Designing a nanobody against a dinitrogenase iron-molybdenum cofactor protein

A phenylalanine in a helix was the only aromatic residue at the target site, among aliphatic side chains, charged residues and short loops. The target was the dinitrogenase iron-molybdenum cofactor protein, possibly just one domain of it, and the binder was a nanobody. Every structure and every change in binding described here was computed, and none was measured.

Target sequence: MSMKVAIACTLGKVAEHFGYCEKFVIYEIEAGKIKSKEEVKNPGHVPGYLPKFLKEKGVDIVIAGGIGPRAINLLNSFNIKVISRVSGNEKEVIENFLKGELKEMSRSCKE

Starting nanobody: EVQLVESGGGLVQAGGSLRLSCVASGITISNIAMAWYRQPPGNERDWVATIILNVTAYADSVKGRFTVSRDNAKNTLYLQMNSLEPEDTATYYCWDRKYDIWGQGTLVTVSS

Predicted complex (target, then binder):
């Protein structure tokens, strides 16, 4: 029905590392517009745990500063798109993402 | 000038298929959130489908029958409509999040 975008956040900004963020800000997108916003505390930093957590929350896209290859592989296996190497205020990031203006720096490995 | 132009509408019998196109000009659509809406006769515009990057979402009434996609090389958004029913009769519009603009619409009529 709708689409969910999670931003790994610390102090209102995109976290430098997915696994150690303070919380996930989960935006529900309906028809390309923000319908609602949910903030969920990071449940823990055990490798492999967070991708499953985000799958259970119904997340379709995750945005973070840094994210390790094991976490990327798990997220991709759950059909969760990963956008990494993002910084800045999370409210600005979600708007830029929706407008196709988010500056994404790909990892050294190509998609 | 930024424009979205829908095409591909027409008269089709129930159970049939149509593919709608939305050609964009003055804007590159590859990473923009885009959507299809429809307006049944005498009703409000209803959301049909959204695409952001390669992630798609659908209204419950069309899930499993409709597929949204885009061709970045042709700068075109598509809506593949299968197993059409009379309730799908509407003017179909494409919409982009970046400029919040609409196309002029293309009429789809599904007859029994």
């Amino acid at each position: 029905m709708s689409m969910k975008v999670a931003i790994a956040c610390t102090l209102g900004k995109v976290a430098e590392h997915f696994g150690y963020c303070e919380k996930f800000v989960i935006y529900e997108i309906e028809a390309g517009k923000i319908k609602s916003k949910e903030e969920v505390k990071n449940p823990g930093h055990v490798p492999g745990y967070l991708p499953k957590f985000l799958k259970e929350k119904g997340v379709d896209i995750v945005i973070a500063g840094g994210i390790g290859p094991r976490a990327i592989n798990l997220l991709n296996s759950f059909n969760i798109k990963v956008i990494s190497r993002v910084s800045g205020n999370e409210k600005e990031v979600i708007e830029n993402f929706l407008k196709g203006e988010l500056k994404e720096m790909s990892r050294s490995c190509k998609e | 000038e930024v424009q979205l132009v829908e095409s591909g509408g027409g008269l089709v019998q129930a159970g049939g298929s149509l593919r709608l196109s939305c050609v964009a000009s003055g804007i590159t659509i590859s990473n923009i959130a885009m959507a299809w809406y429809r307006q049944p006769p005498g009703n409000e515009r209803d959301w049909v489908a959204t695409i952001i990057l390669n992630v798609t979402a659908y209204a419950d009434s069309v899930k499993g029958r409709f597929t949204v996609s885009r061709d970045n090389a042709k700068n075109t958004l598509y809506l593949q409509m299968n197993s059409l029913e009379p309730e799908d009769t509407a003017t179909y519009y494409c919409w982009d999040r970046k400029y919040d603009i609409w196309g002029q619409g293309t009429l789809v009529t599904v007859s029994s």

Residues are numbered sequentially along each chain, without an antibody numbering scheme. Mutations always belong to the binder, and each step was made on the baseline, the best design up to that point. The starting nanobody had no reliably modelled position on the target.

Step 1. I52D/L53M/R97A made predicted binding weaker. Neither the start nor this variant could be placed with confidence, so no contacts explained the effect of these CDR2 and CDR3 mutations. The start remained the baseline.

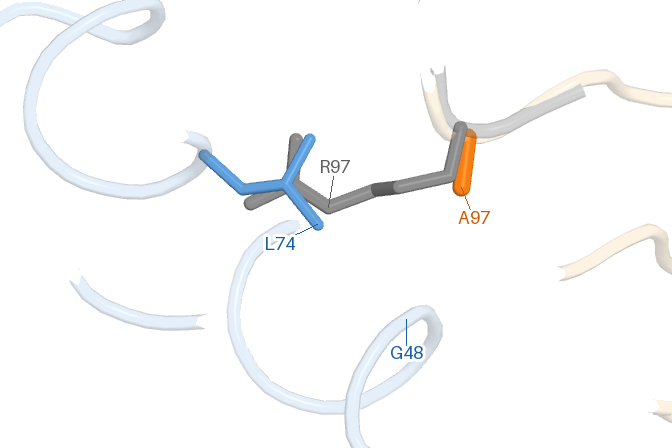
R97A near target G48 and L74, with the old binder laid onto the new pose, the old side chain gray, the new one orange and target residues blue. Each close-up shows one of several predicted models, with close polar atoms joined by dashes; the text counts only contacts that most of the models share.

Step 2. With A57R in place, predicted binding rose sharply, and a well-defined complex emerged. The new CDR2 arginine lay against target M1, S2 and M3, hydrogen-bonded to the S2 backbone and formed a salt bridge with target D60. Its long, positively charged side chain probably provided an anchor that alanine could not. This design became the baseline.

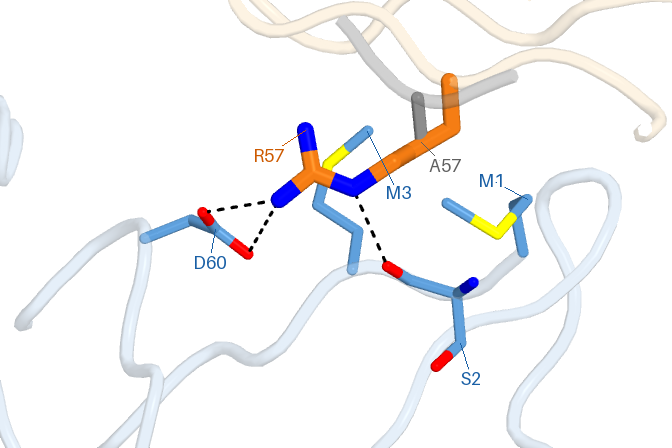
A57R with target M1, S2, M3 and D60.

Step 3. With K98Q introduced, the computed affinity for the target fell steeply. The CDR3 lysine had rested against target K99 and E101, forming a salt bridge with the latter, whereas the variant had no dependable placement. Glutamine is polar but uncharged, which suggested that the charge pair mattered. The lysine stayed.

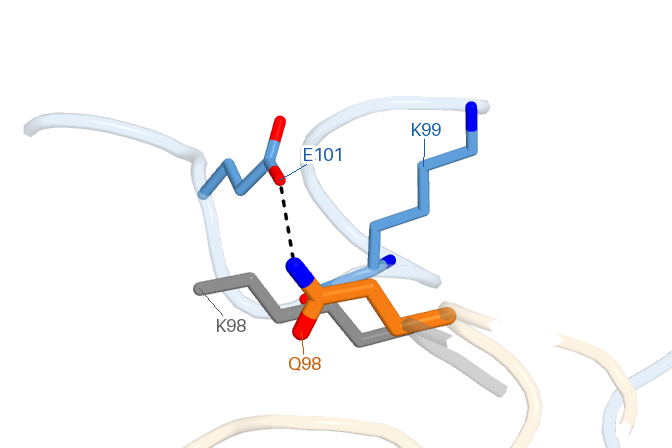
K98Q with target K99 and E101.

Step 4. Judged against the baseline, V55L conferred improved predicted binding and was kept. In CDR2, valine had touched target M3, D60 and I61, while leucine touched just M3 and I61. The longer side chain may have fitted this hydrophobic pair better, although the contacts alone did not show why.

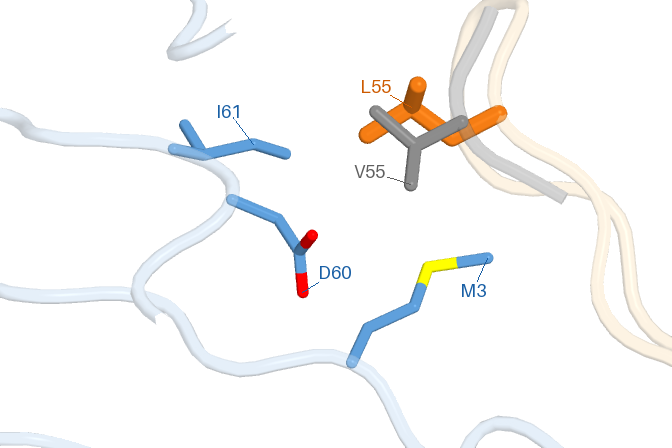
V55L with target M3, D60 and I61.

Step 5. I32P/R57D/R97Y made modelled binding much weaker and left the complex uncertain. In the baseline, binder I32 in CDR1 touched target K99, and binder R97 in CDR3 paired with target E95, hydrogen-bonded to the target G32 backbone and contacted target L98. Placing aspartate at 57 near target D60 was plausibly repulsive, but the three effects could not be separated. None was kept.

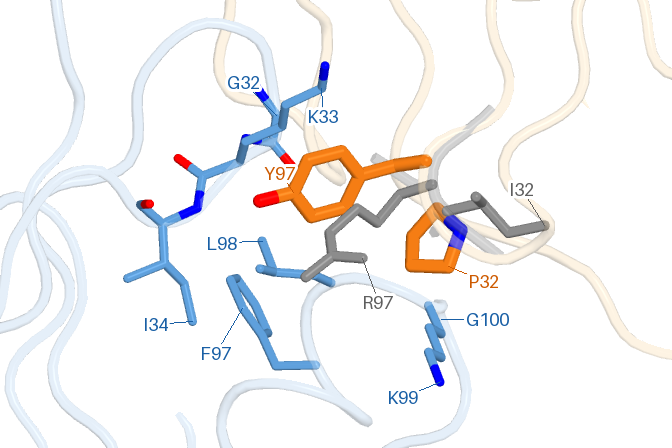
R97Y and I32P laid onto the earlier pose, with target G32, K33, I34 and F97 through G100.

Step 6. With I52L/R97Y in place, expected binding fell a long way, and the pair was dropped. Binder I52 had sat against target M3 and F97, and binder R97 had supplied the salt bridge to target E95. The variant could not be positioned reliably, leaving the share of each mutation unclear.

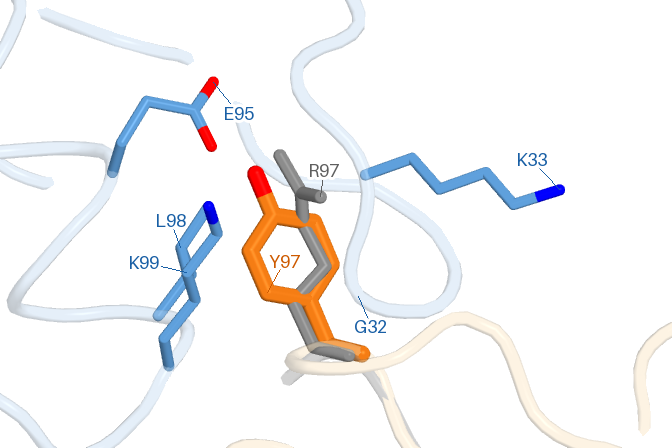
R97Y laid onto the earlier pose, with target G32, K33, E95, L98 and K99.

Step 7. With T50N introduced, the predicted affinity dropped heavily. The CDR2 threonine had leaned on target A31, and with asparagine there was no trustworthy complex. That modest contact did not explain so large a loss. The baseline was unchanged.

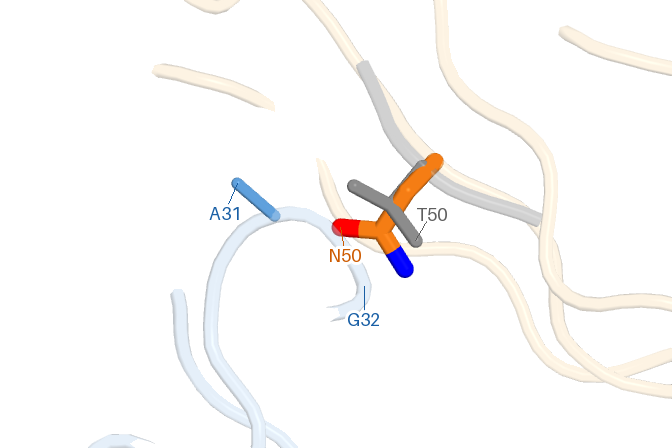
T50N with target A31 and G32.

Step 8. Judged against the baseline, R97Y conferred essentially no change in predicted binding. Tyrosine gave up arginine's salt bridge to target E95 and its hydrogen bond to the target G32 backbone, but hydrogen-bonded to E95 and lay against target E95, L98 and K99. Binder T50 exchanged its contact with target A31 for a hydrogen bond to the G32 backbone. Gains and losses apparently balanced, and arginine was retained.

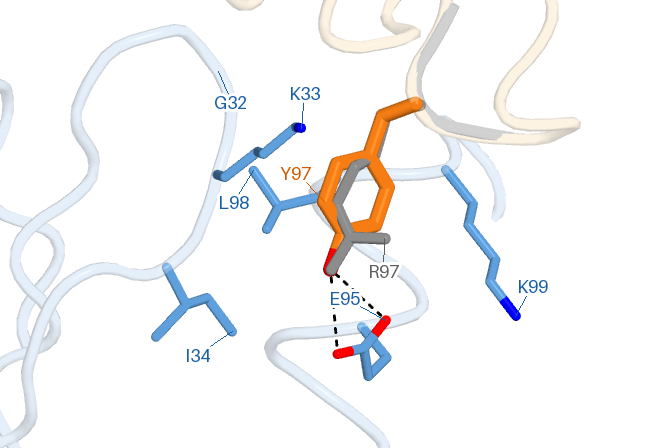
R97Y with target G32, K33, I34, E95, L98 and K99.

Step 9. A33S made computed binding far weaker and was set aside. The CDR1 alanine had nestled against target L98, with a hydrogen bond joining their backbones. The serine variant had no settled position, so the contacts could not show why one extra hydroxyl was so costly in this setting.

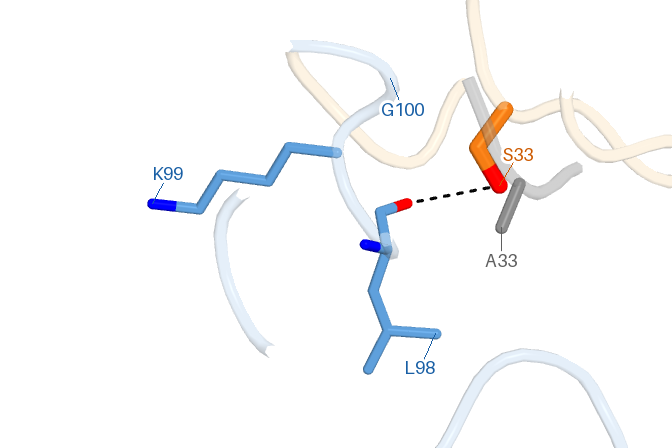
A33S with target L98, K99 and G100.

Step 10. With I32P/R57D in place, predicted binding fell sharply. Proline still touched target K99, as isoleucine had. Aspartate reached only target S2, losing arginine's salt bridge to D60, its backbone hydrogen bond and its contacts with M1 and M3, while binder W47 also lost target M1. This pointed toward the charge reversal, though proline may have contributed. Neither mutation was kept.

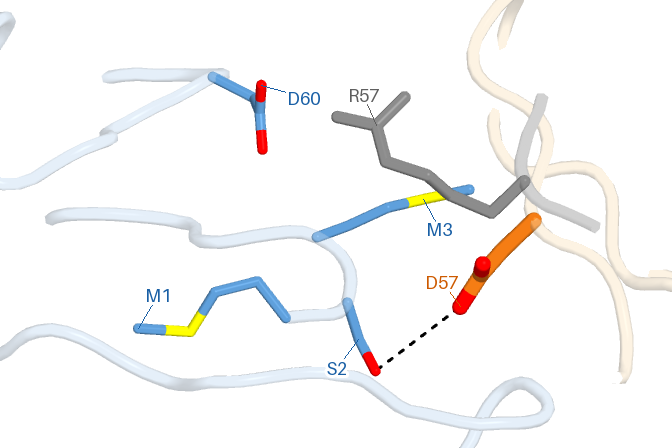
R57D with target M1, S2, M3 and D60.

Step 11. With I32G/I52L introduced, the modelled affinity rose, and both entered the baseline. Glycine gave up isoleucine's firm contact with target K99 and only grazed target F97 through G100. Leucine at 52 kept target M3 and F97 and added L98, while binder A33 stopped pressing on target L98 and binder L53 on target F97. Less bulk at 32 may have let leucine settle into the hydrophobic patch, but neither mutation was tested alone.

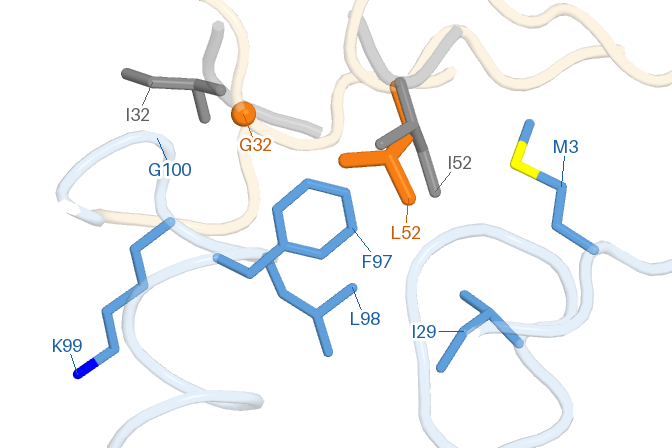
I52L and I32G with target M3, I29 and F97 through G100.

Step 12. Judged against the baseline, S30K conferred better predicted binding and was carried forward. This CDR1 position lay at the rim, where serine had brushed target K99 and G100 and lysine brushed G100 and S106. The neighboring binder N31 gained contact with target M105, so the benefit may have come indirectly from a small shift of the loop.

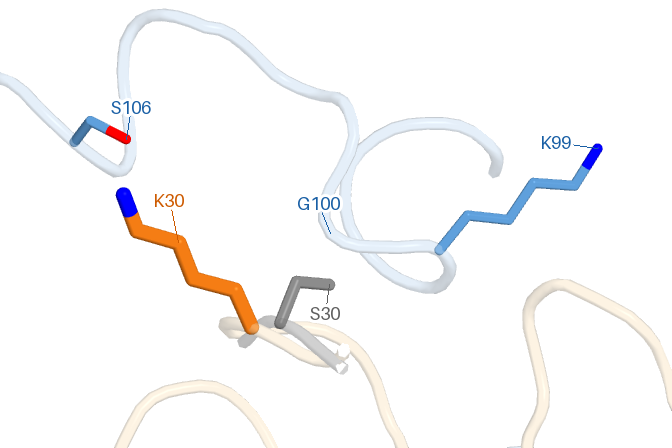
S30K with target K99, G100 and S106.

Step 13. T50N/R97Y made expected binding much weaker, and the baseline stood. Binder T50 had touched target A31, and binder R97 had engaged target G32, E95 and L98, but the variant had no credible placement. The result resembled that of T50N alone on an earlier baseline.

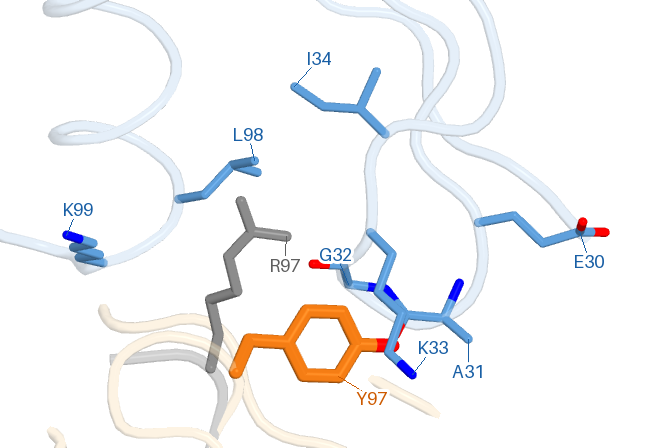
R97Y laid onto the earlier pose, with target E30 through I34, L98 and K99.

Step 14. With L53I/L55K in place, computed binding fell steeply and the arrangement became uncertain. Binder L53 had only skimmed target I61, K81 and M105, whereas binder L55 sat against target M3 and I61. A positive charge on that hydrophobic surface, near target K81, was a plausible cause, though it was not isolated. Both leucines stayed.

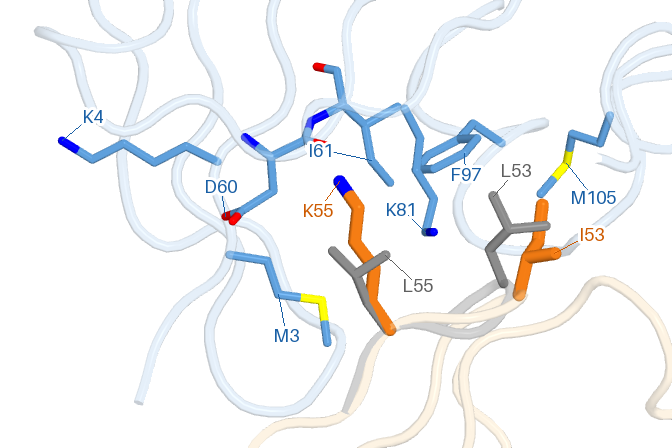
L55K and L53I laid onto the earlier pose, with target M3, K4, D60, I61, K81, F97 and M105.

Step 15. With A33S/T50N/R97Y introduced, the predicted affinity rose, giving a new baseline. Serine kept the backbone hydrogen bond to target L98, pressed against that residue and added a hydrogen bond to the target G32 backbone. Asparagine touched target G32 as well as A31. Tyrosine replaced arginine's bonds with a hydrogen bond to target E95 and lay against target L98 and K99. Binder Y37 gained a hydrogen bond to the target A31 backbone, while binder N31 lost target M105. Only A33S separated this design from step 13, so serine made the difference in this company, perhaps by taking over the bond to G32 that arginine had supplied. Singly, on an earlier baseline, none of the three had helped.

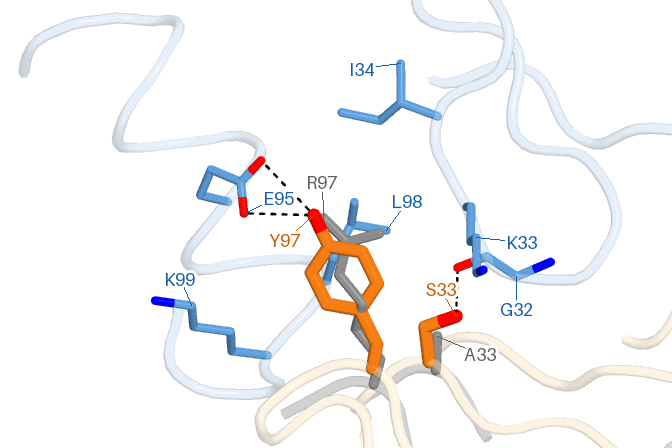
R97Y and A33S with target G32, K33, I34, E95, L98 and K99.

Step 16. Judged against the baseline, S33Y/L53F/Y97F conferred greatly diminished predicted binding and was discarded. No reliable complex remained. Tyrosine may have been too large for serine's place between target G32 and L98, and phenylalanine at 97 lacked the hydroxyl for bonding to target E95. Binder L53 had made only glancing contacts with target I61 and K81. No single mutation could be blamed.

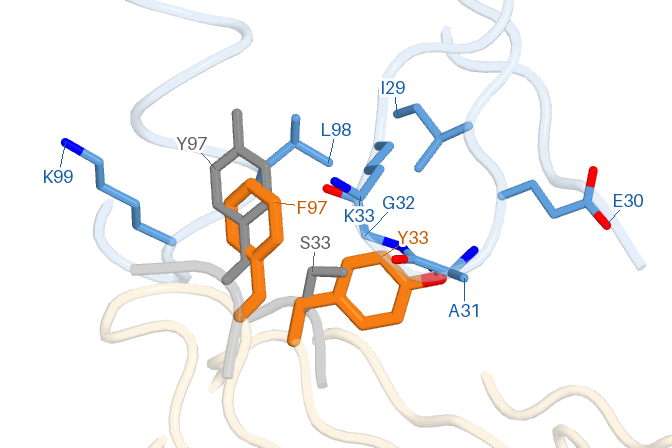
S33Y and Y97F with target I29 through K33, L98 and K99.

Step 17. L52T/L53T made modelled binding far weaker, with no clear placement on the target. Binder L52 had covered target M3, F97 and L98, while binder L53 was peripheral. A shorter, polar threonine at 52 probably suited that hydrophobic patch poorly, though the mutations were not separated. The leucines were retained.

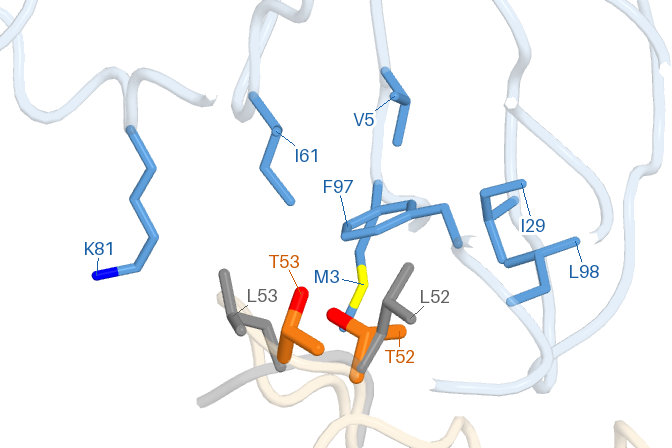
L52T and L53T laid onto the earlier pose, with target M3, V5, I29, I61, K81, F97 and L98.

Step 18. With Y97E in place, predicted binding fell sharply and the complex was no longer well defined. Tyrosine had hydrogen-bonded to target E95 and rested on target L98 and K99. Glutamate removed the ring and likely brought two negative charges together. Tyrosine stayed.

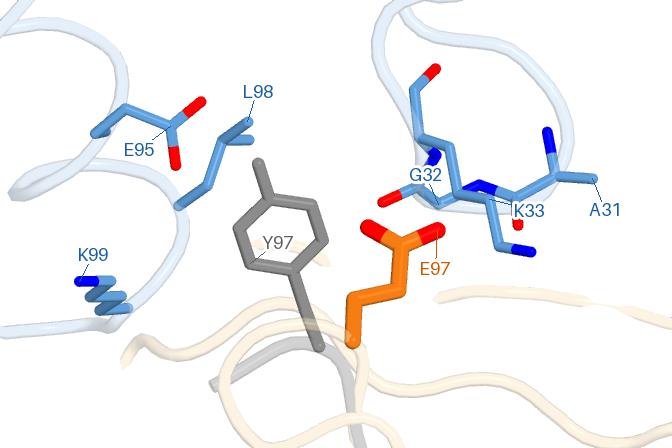
Y97E laid onto the earlier pose, with target A31, G32, K33, E95, L98 and K99.

Step 19. With Y97R introduced, the computed affinity dropped greatly, so tyrosine stayed again. Arginine restored the salt bridge to target E95 and the hydrogen bond to the target G32 backbone, and still touched target L98, but lost target K99. Binder S33 no longer pressed on target L98, nor binder N50 on target G32. The two residues had been about equal in step 8, which suggested that arginine fitted poorly with its new neighbors.

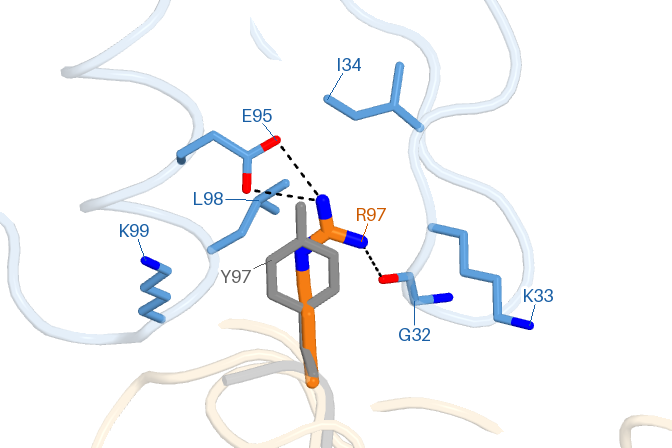
Y97R with target G32, K33, I34, E95, L98 and K99.

The best design overall came from step 15 and carried S30K/I32G/A33S/T50N/I52L/V55L/A57R/R97Y. It had a confidently modelled interface and was predicted to bind far better than the start.

Final nanobody: EVQLVESGGGLVQAGGSLRLSCVASGITIKNGSMAWYRQPPGNERDWVANILLNLTRYADSVKGRFTVSRDNAKNTLYLQMNSLEPEDTATYYCWDYKYDIWGQGTLVTVSS

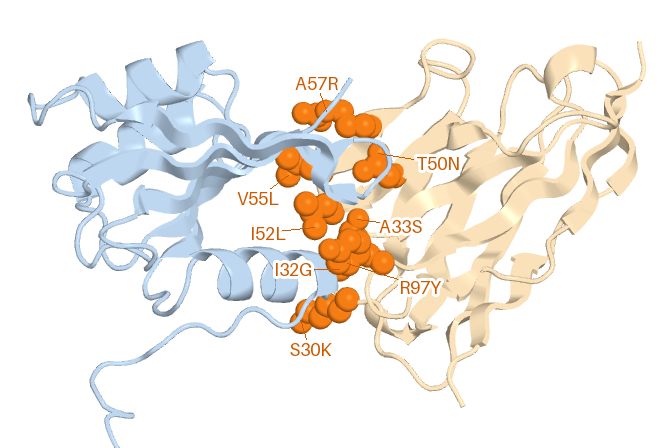
The whole final complex, with the target pale blue, the binder pale orange and side chains that differ from the start as orange spheres.

The predictions favored two positive anchors on the binder, R57 for target D60 and the start of the target chain, and K98 for target E101. They also favored leucines at binder 52 and 55, covering the hydrophobic surface of target M3, I61, F97 and L98. Binder N54, hydrogen-bonded to target K81, and W47 and W95, resting on target A31 through K33, contributed contacts but were never varied.

Around target G32, E95 and L98, the predictions favored a matched set of small polar S33, N50 and aromatic, hydrogen-bonding Y97 on the binder. In CDR1 they also favored lysine at 30 and glycine at 32, the latter tested only alongside I52L. They disfavored removing the charge at binder 98, placing an acid at 97 and adopting only part of the matched set. With less certainty, because other mutations came along, they also disfavored an acid at 57, polar or charged side chains at 52 and 55, and bulk at 33.